# Fitting a minibinder to the exposed strand of a DUF1877 protein

The target was a DUF1877 domain-containing protein from Burkholderiaceae, possibly one domain of a longer chain. Its site centred on a strand running from D58 to G62, bordered by acidic and aromatic loops and by a helix bearing H140, M144 and F147.

Target sequence: MSVYFVACKGLKKFEGVVDADFRSAHFDNDAVEVDGNAKQPNFADGLEVGSTYMYEEDAWFGFGTEGVLNENLNKLAGFVGYDWQMPGADDPGPFRELFRWGGKGTIGPVVSAKLVADFNEWDQRAIALEDQDFYEFYRHIRSMFEFAMKNGCVFLRCS

The starting design, a 76-residue minibinder, paired its first strand with that target strand and laid its second helix over target W60.

Starting sequence: SLEEVIKEVEEIIERILKEDPDLSADEKVKKMKREILRLALKNGYAVFMVVVKDEKGNPILTVELPGGKIFTVELK

Predicted complex (target, then binder):
């Protein structure tokens, strides 16, 4: 099983009929249904959970195997001192939303913009690590949210 | 190997471009994205794909594979 992310931009709420045929063809119709995260209800801020949106553009981000993705997320966490064993959401450090997301539900434009700001703030320190594979991951994750902050979203898909 | 995946990506692009009479530019891009994603993920490689429109509204697909390998496909 492989996972990848889809970033969408230019969302417009779909006001038409969302029936079974429309849902089965979301990809062909450039559509996304916004899904909530019960533990992190603010992650979809800027969008209506349960609503369907049409998007103008999308970008697809595969980060290799799920193991490789997790290795790079662990490097990012270690880079900023995030401890996966910390309870709850009381840690105010950078990239918090990404670590807490777990790929569950839709990230909207508000959190995407906040994450881009985190990536921009920490960019020079990330370059200074002199780890080319990690920095390639770093800049592509950032570009994913740069796409979504433009009235958009990010969600996880399985292939 | 990455070298084999790169060659297969080239073959996917060439094949789909030759299906011109049956598919619109948008349909070809969606087909390319699906096939290239499946190939890369099956082989454990990272892949990044973005579609932008040129000034006439024609799609331009950019595909990035590991090692900075980039394909740019203009569909008209």
């Amino acid at each position: 099983m492989s996972v990848y992310f889809v970033a969408c931009k230019g969302l417009k709420k779909f006001e038409g009929v969302v029936d079974a045929d429309f849902r089965s063809a979301h990809f062909d119709n450039d559509a996304v249904e916004v899904d909530g995260n019960a533990k992190q209800p603010n992650f979809a801020d800027g969008l209506e959970v349960g609503s369907t949106y049409m998007y103008e553009e999308d970008a697809w981000f595969g980060f290799g195997t799920e193991g490789v993705l997790n290795e790079n997320l662990n490097k990012l966490a270690g880079f900023v001192g995030y401890d996966w064993q910390m309870p709850g959401a009381d840690d105010p450090g950078p990239f918090r939303e990404l670590f807490r997301w777990g790929g569950k539900g839709t990230i909207g434009p508000v959190v995407s913009a906040k994450l881009v700001a985190d990536f921009n703030e920490w960019d020079q320190r990330a370059i200074a690590l002199e780890d080319q594979d990690f920095y390639e991951f770093y800049r592509h994750i950032r570009s994913m949210f740069e796409f979504a902050m433009k009235n958009g979203c990010v969600f996880l898909r399985c292939s | 190997s990455l070298e084999e995946v790169i060659k297969e990506v080239e073959e996917i692009i060439e094949r789909i471009l030759k299906e011109d009479p049956d598919l619109s530019a948008d349909e070809k891009v969606k087909k390319m994205k699906r096939e290239i994603l499946r190939l890369a993920l099956k082989n454990g490689y990272a892949v990044f794909m973005v579609v932008v429109k040129d000034e006439k509204g024609n799609p331009i697909l950019t595909v990035e594979l590991p090692g900075g390998k980039i394909f740019t496909v203009e569909l008209k």

All structures and binding changes described here were computed, not measured. Each variant was built from, and compared with, the best design so far, called the parent sequence.

## 1. Y45Q + M49E + V51A

This variant was predicted to engage the target far less strongly than the parent sequence. Binder M49, in the first strand, had rested on target W60 and hydrogen-bonded to its backbone, whereas loop residue Y45 and strand residue V51 only grazed the target. No reliable complex emerged. Placing a carboxylate against the tryptophan was a plausible cause.

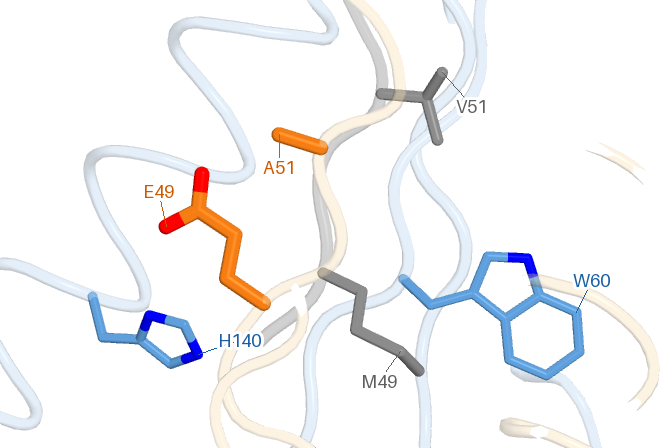
M49E and V51A near target W60 and H140, with old side chains gray, new ones orange and target residues blue. Only one of the repeated predictions is pictured each time, with dashes for its possible hydrogen bonds; only those that persist from model to model count as bonds in the text.

## 2. D26R + V52T

With these mutations, the predicted result was improved binding. Binder D26, in the second helix, had made no lasting contact. Arginine formed a salt bridge with target D30 and a hydrogen bond to the target D28 backbone, so the charge reversal appeared to suit this acidic loop. In the strand, binder T52 settled against target E57. Both mutations were carried forward.

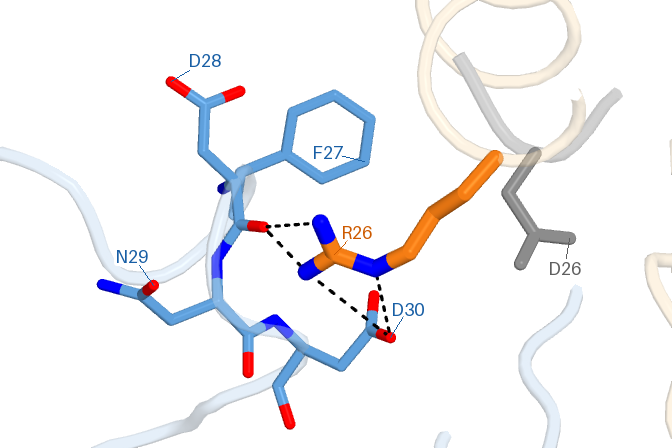
D26R beside target F27, D28, N29 and D30.

## 3. K33A + L41K

Changing the binder by K33A + L41K severely impaired modelled binding. Both positions lay in the second helix. Alanine still touched target W60 but lost the lysine's salt bridge to target D58. Binder K41 retained target S2 while giving up the leucine's packing on G62 and F63. Either loss could have contributed.

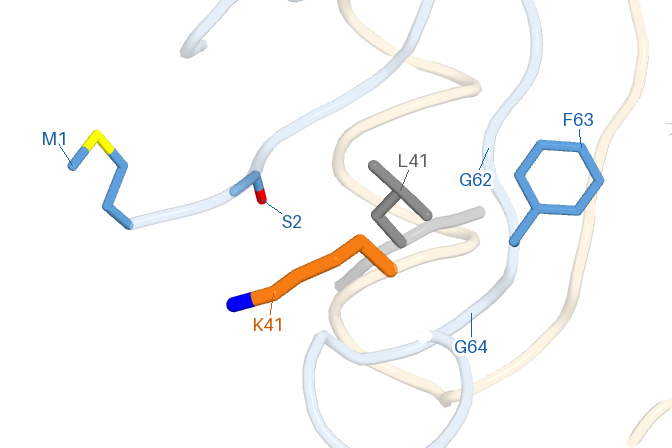
L41K among target M1, S2, G62, F63 and G64.

## 4. K33E + E64A

This pair greatly weakened predicted binding. Binder E33 lost its hold on target D58 and W60, probably repelled by the aspartate. In the second strand, binder A64 removed a like-charge approach to target E136 but also a salt bridge to target R139. The binder shifted on the site.

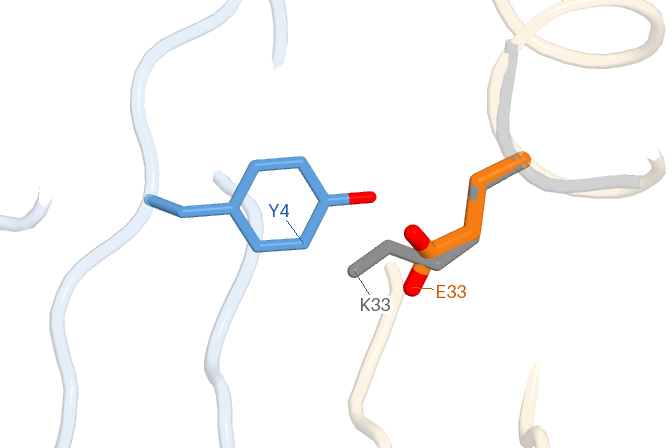
K33E near target Y4, with the parent overlaid on the variant's pose.

## 5. V47Y + K53F

These strand mutations pushed predicted binding sharply downward. Binder Y47 kept its backbone bond to target G62 and added packing on W60, F61 and G62. Binder F53 leaned on target E57 but lost the backbone hydrogen bond to it. Several helix contacts also disappeared, suggesting that the bulkier rings disturbed the wider fit.

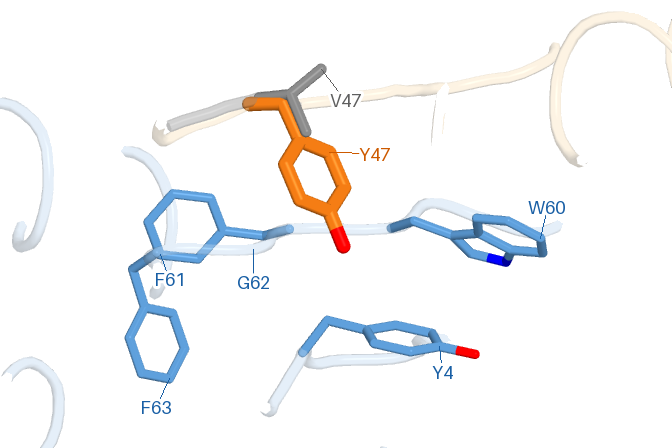
V47Y with target Y4, W60, F61, G62 and F63.

## 6. L37V + V47T

This variant was predicted to be affinity-lowering. In the helix, binder V37 still met target Y4 and W60, and in the strand, T47 kept its backbone bond to target G62. Elsewhere, binder R34 lost a salt bridge to target D28, and binder T52 left target E57. The local contacts explained little, although a shorter or more polar side chain may have fitted less snugly.

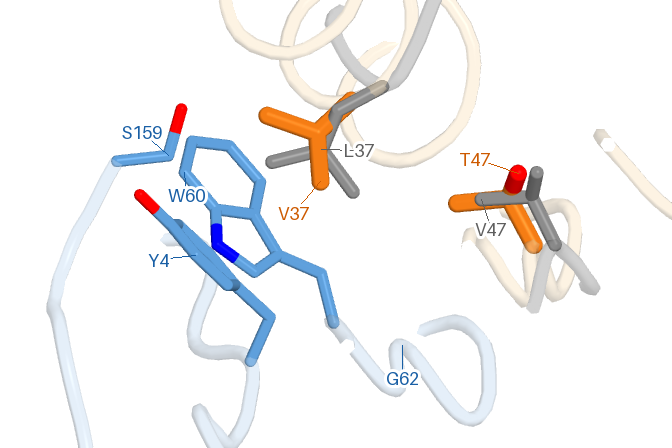
L37V and V47T near target Y4, W60, G62 and S159.

## 7. K33R + A46R

In the model, this variant engaged the target much more weakly than its parent. Binder K33 had linked target D58 and W60, and loop residue A46 had lain against target F63. No dependable pose was found. Retaining positive charge at position 33 was insufficient here, but either arginine might have been hard to accommodate.

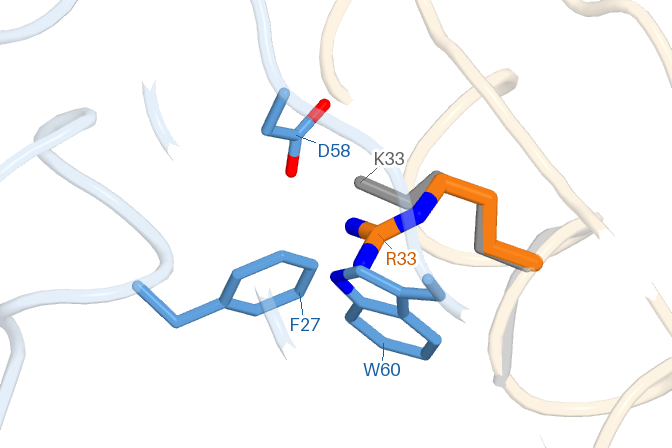
K33R near target F27, D58 and W60, with the variant overlaid on the parent's pose.

## 8. K30F + V51I

When the binder took on these mutations, predicted binding scarcely changed. In the helix, F30 traded the lysine's salt bridge to target D30 and its contacts with target F27 for packing on N29 and W60, perhaps an even exchange. Binder I51 preserved the backbone bond to target D58. Neither mutation was kept.

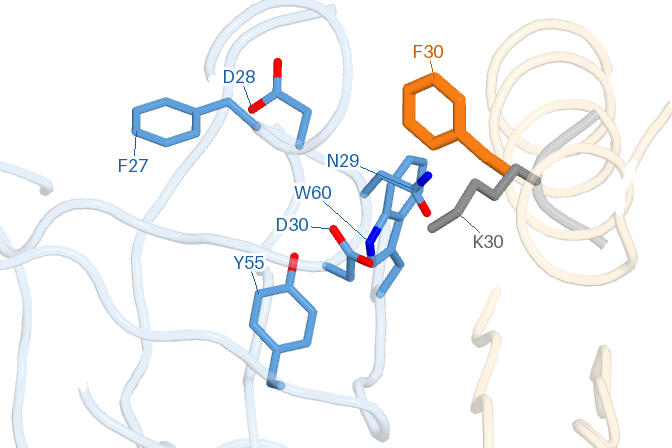
K30F among target F27, D28, N29, D30, Y55 and W60.

## 9. A46E + V50T + P59L

The binder was changed at three positions, and enhanced binding was predicted. Binder E46 extended the loop's packing from target F63 to F61, presumably through its longer side chain. Binder T50 rested on target F147 as valine had, and L59, in the second strand, newly brushed target E56. Binder R26 also reached E56, giving up its salt bridge to target D30. No single mutation could be credited, and all three entered the parent sequence.

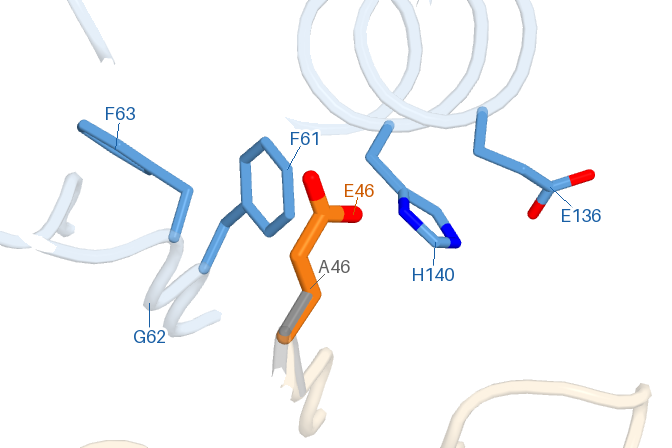
A46E beside target F61, G62, F63, E136 and H140.

## 10. K33T + L37K + V51I

This combination badly impaired computed binding. It removed the binder lysine paired with target D58 and put a charge where leucine had covered target Y4 and W60. The model could not place the binder with confidence. V51I had been tolerated in variant 8, so the helix mutations were the likelier causes.

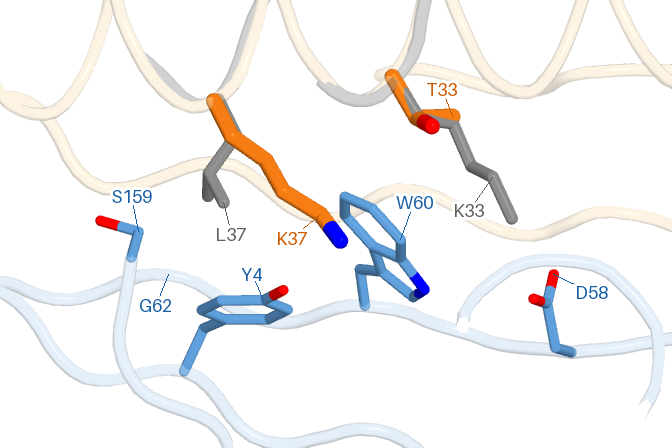
L37K and K33T near target Y4, D58, W60, G62 and S159, with the variant overlaid on the parent's pose.

## 11. R26E + R34F + M49Q

Together, these mutations drove modelled binding downward. Binder E26 lost the arginine's contacts with target N29 and E56 and faced the like charge of target D30, a likely penalty. In the helix, binder F34 kept target W60 and added D28. Binder Q49 maintained its backbone bond to W60 but no longer packed against it.

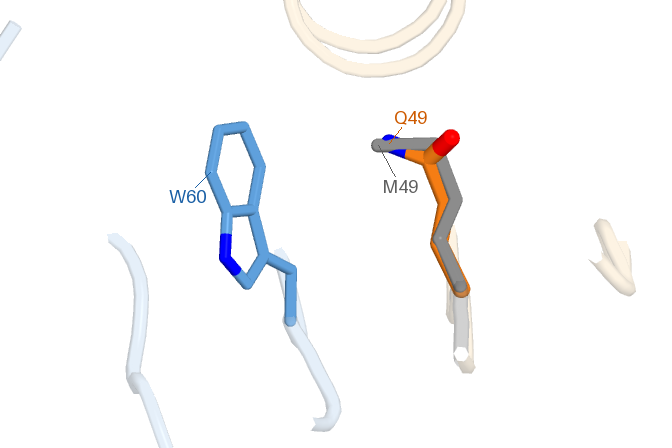
M49Q beside target W60.

## 12. E46L + K53A + L59G

The prediction classed this variant as affinity-lowering. Binder L46 covered target F61 and F63 much as glutamate had. Binder A53 kept its backbone bond to target E57 but lost the salt bridge and packing with E56. Binder G59 and R26 also lost touch with E56, so release of this target glutamate offered a reasonable explanation.

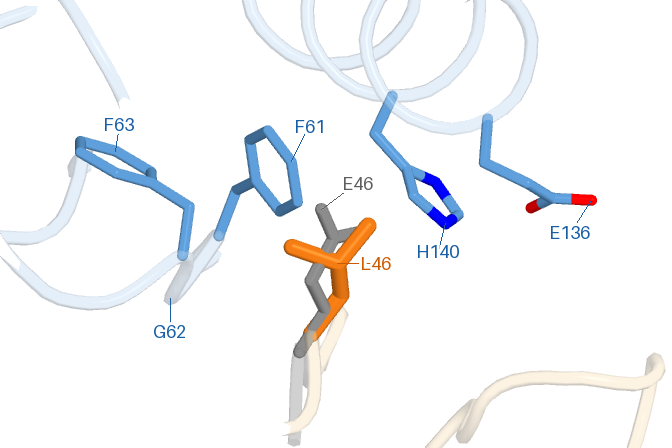
E46L beside target F61, G62, F63, E136 and H140.

## 13. K30L + L41V + E46L

This variant was expected to engage the target about as strongly as the parent sequence. Binder L30 moved from target N29 onto F27, D28 and W60, while V41 exchanged target F63 for G64. Binder L46 retained target F61 and F63 and added E136, suggesting that packing there did not require an acid. The new contacts may have offset reduced contact with target E56. The parent was retained.

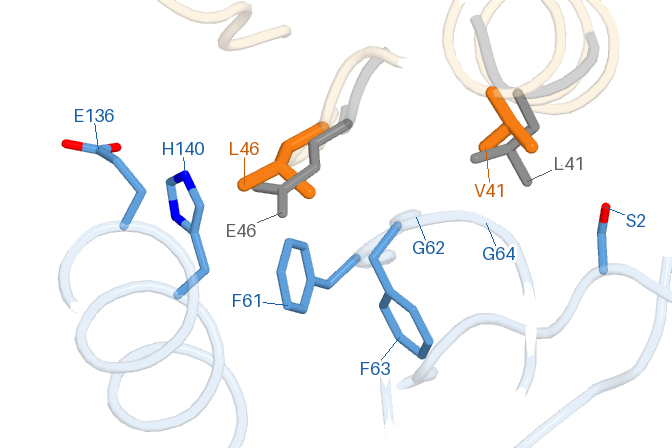
E46L and L41V with target S2, F61, G62, F63, G64, E136 and H140.

## 14. L41V + E46K

Adopting these mutations brought a large predicted loss of binding. Binder K46 formed a salt bridge with target E136 but left F61, and binder V41 withdrew from target G62 and F63 to S2. Because variant 13 had tolerated V41, the lysine was the stronger suspect. Its new ion pair apparently could not repay the lost packing.

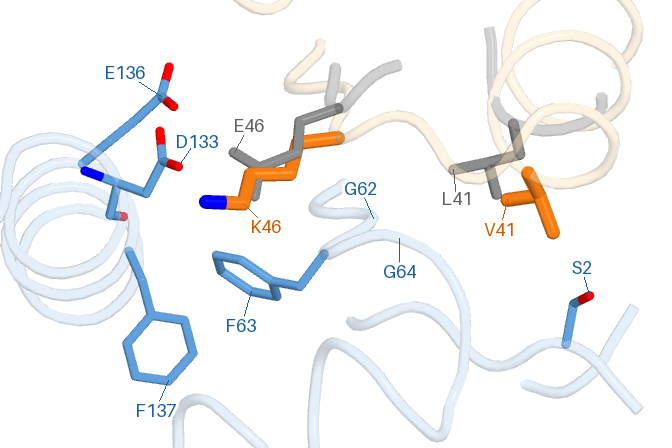
E46K and L41V with target S2, G62, F63, G64, D133, E136 and F137.

## 15. L41Q + M49Q

The binder received two glutamines, with no net effect on predicted binding. Binder Q41 replaced packing on target G62 and F63 with hydrogen bonds to target S159 and the V3 backbone. Binder Q49 again kept only its backbone bond to target W60. The new polar bonds may have balanced the lost packing. Neither mutation was carried forward.

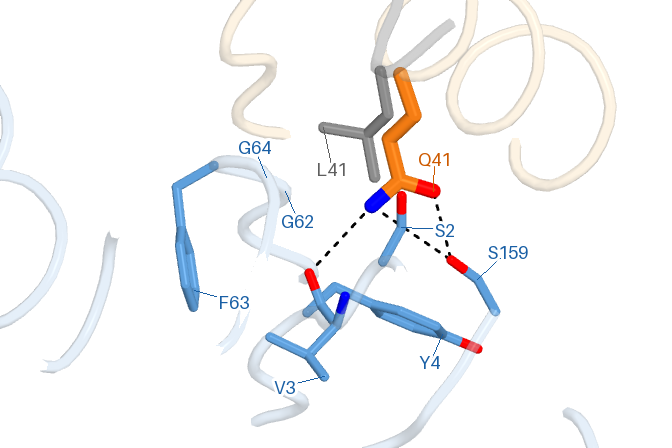
L41Q among target S2, V3, Y4, G62, F63, G64 and S159.

## 16. R34I + K53A

This pair greatly reduced predicted binding. Binder I34 stayed on target W60 and added F27, but binder A53 lost its hold on both target E56 and E57. Binder R26 also released E56. As in variant 12, removing the lysine seemed to loosen this end of the interface, although R34I may have contributed.

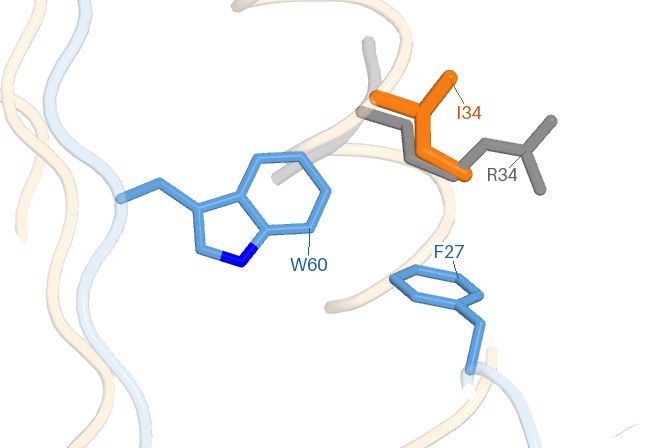
R34I beside target F27 and W60.

## The resulting design

The best design was variant 9, carrying D26R + A46E + V50T + V52T + P59L. It had a confidently modelled interface and was predicted to bind far better than the starting design.

Final sequence: SLEEVIKEVEEIIERILKEDPDLSAREKVKKMKREILRLALKNGYEVFMTVTKDEKGNLILTVELPGGKIFTVELK

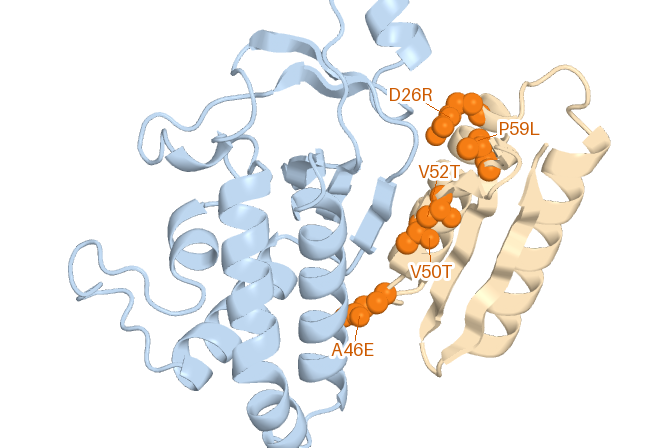
The whole final complex, with the target pale blue, the binder pale orange and side chains that differ from the start as orange spheres.

## What the predictions favored

The interface rested on backbone pairing of binder residues 47, 49, 51 and 53 with the target strand, with binder F48 packed between that strand and the target helix. Since mutations always came in groups, individual preferences remained inferences.

The predictions favored positive side chains facing the target's acidic residues: binder R26 near target D30 and E56, K33 against D58, and K53 against E56. Every variant replacing one of these fared worse. They also favored binder L37 over target Y4 and W60, valine at binder position 47, and a side chain at 46 that reached both target F61 and F63, with glutamate retained and leucine tolerated in one combination. Binder positions 30, 41 and 51 allowed more variety, and glutamine could be accommodated at 49.

The changes to avoid were acids at binder positions 26, 33 or 49, positive charges at 37, 41 or 46, and bulky aromatics at 47 or 53.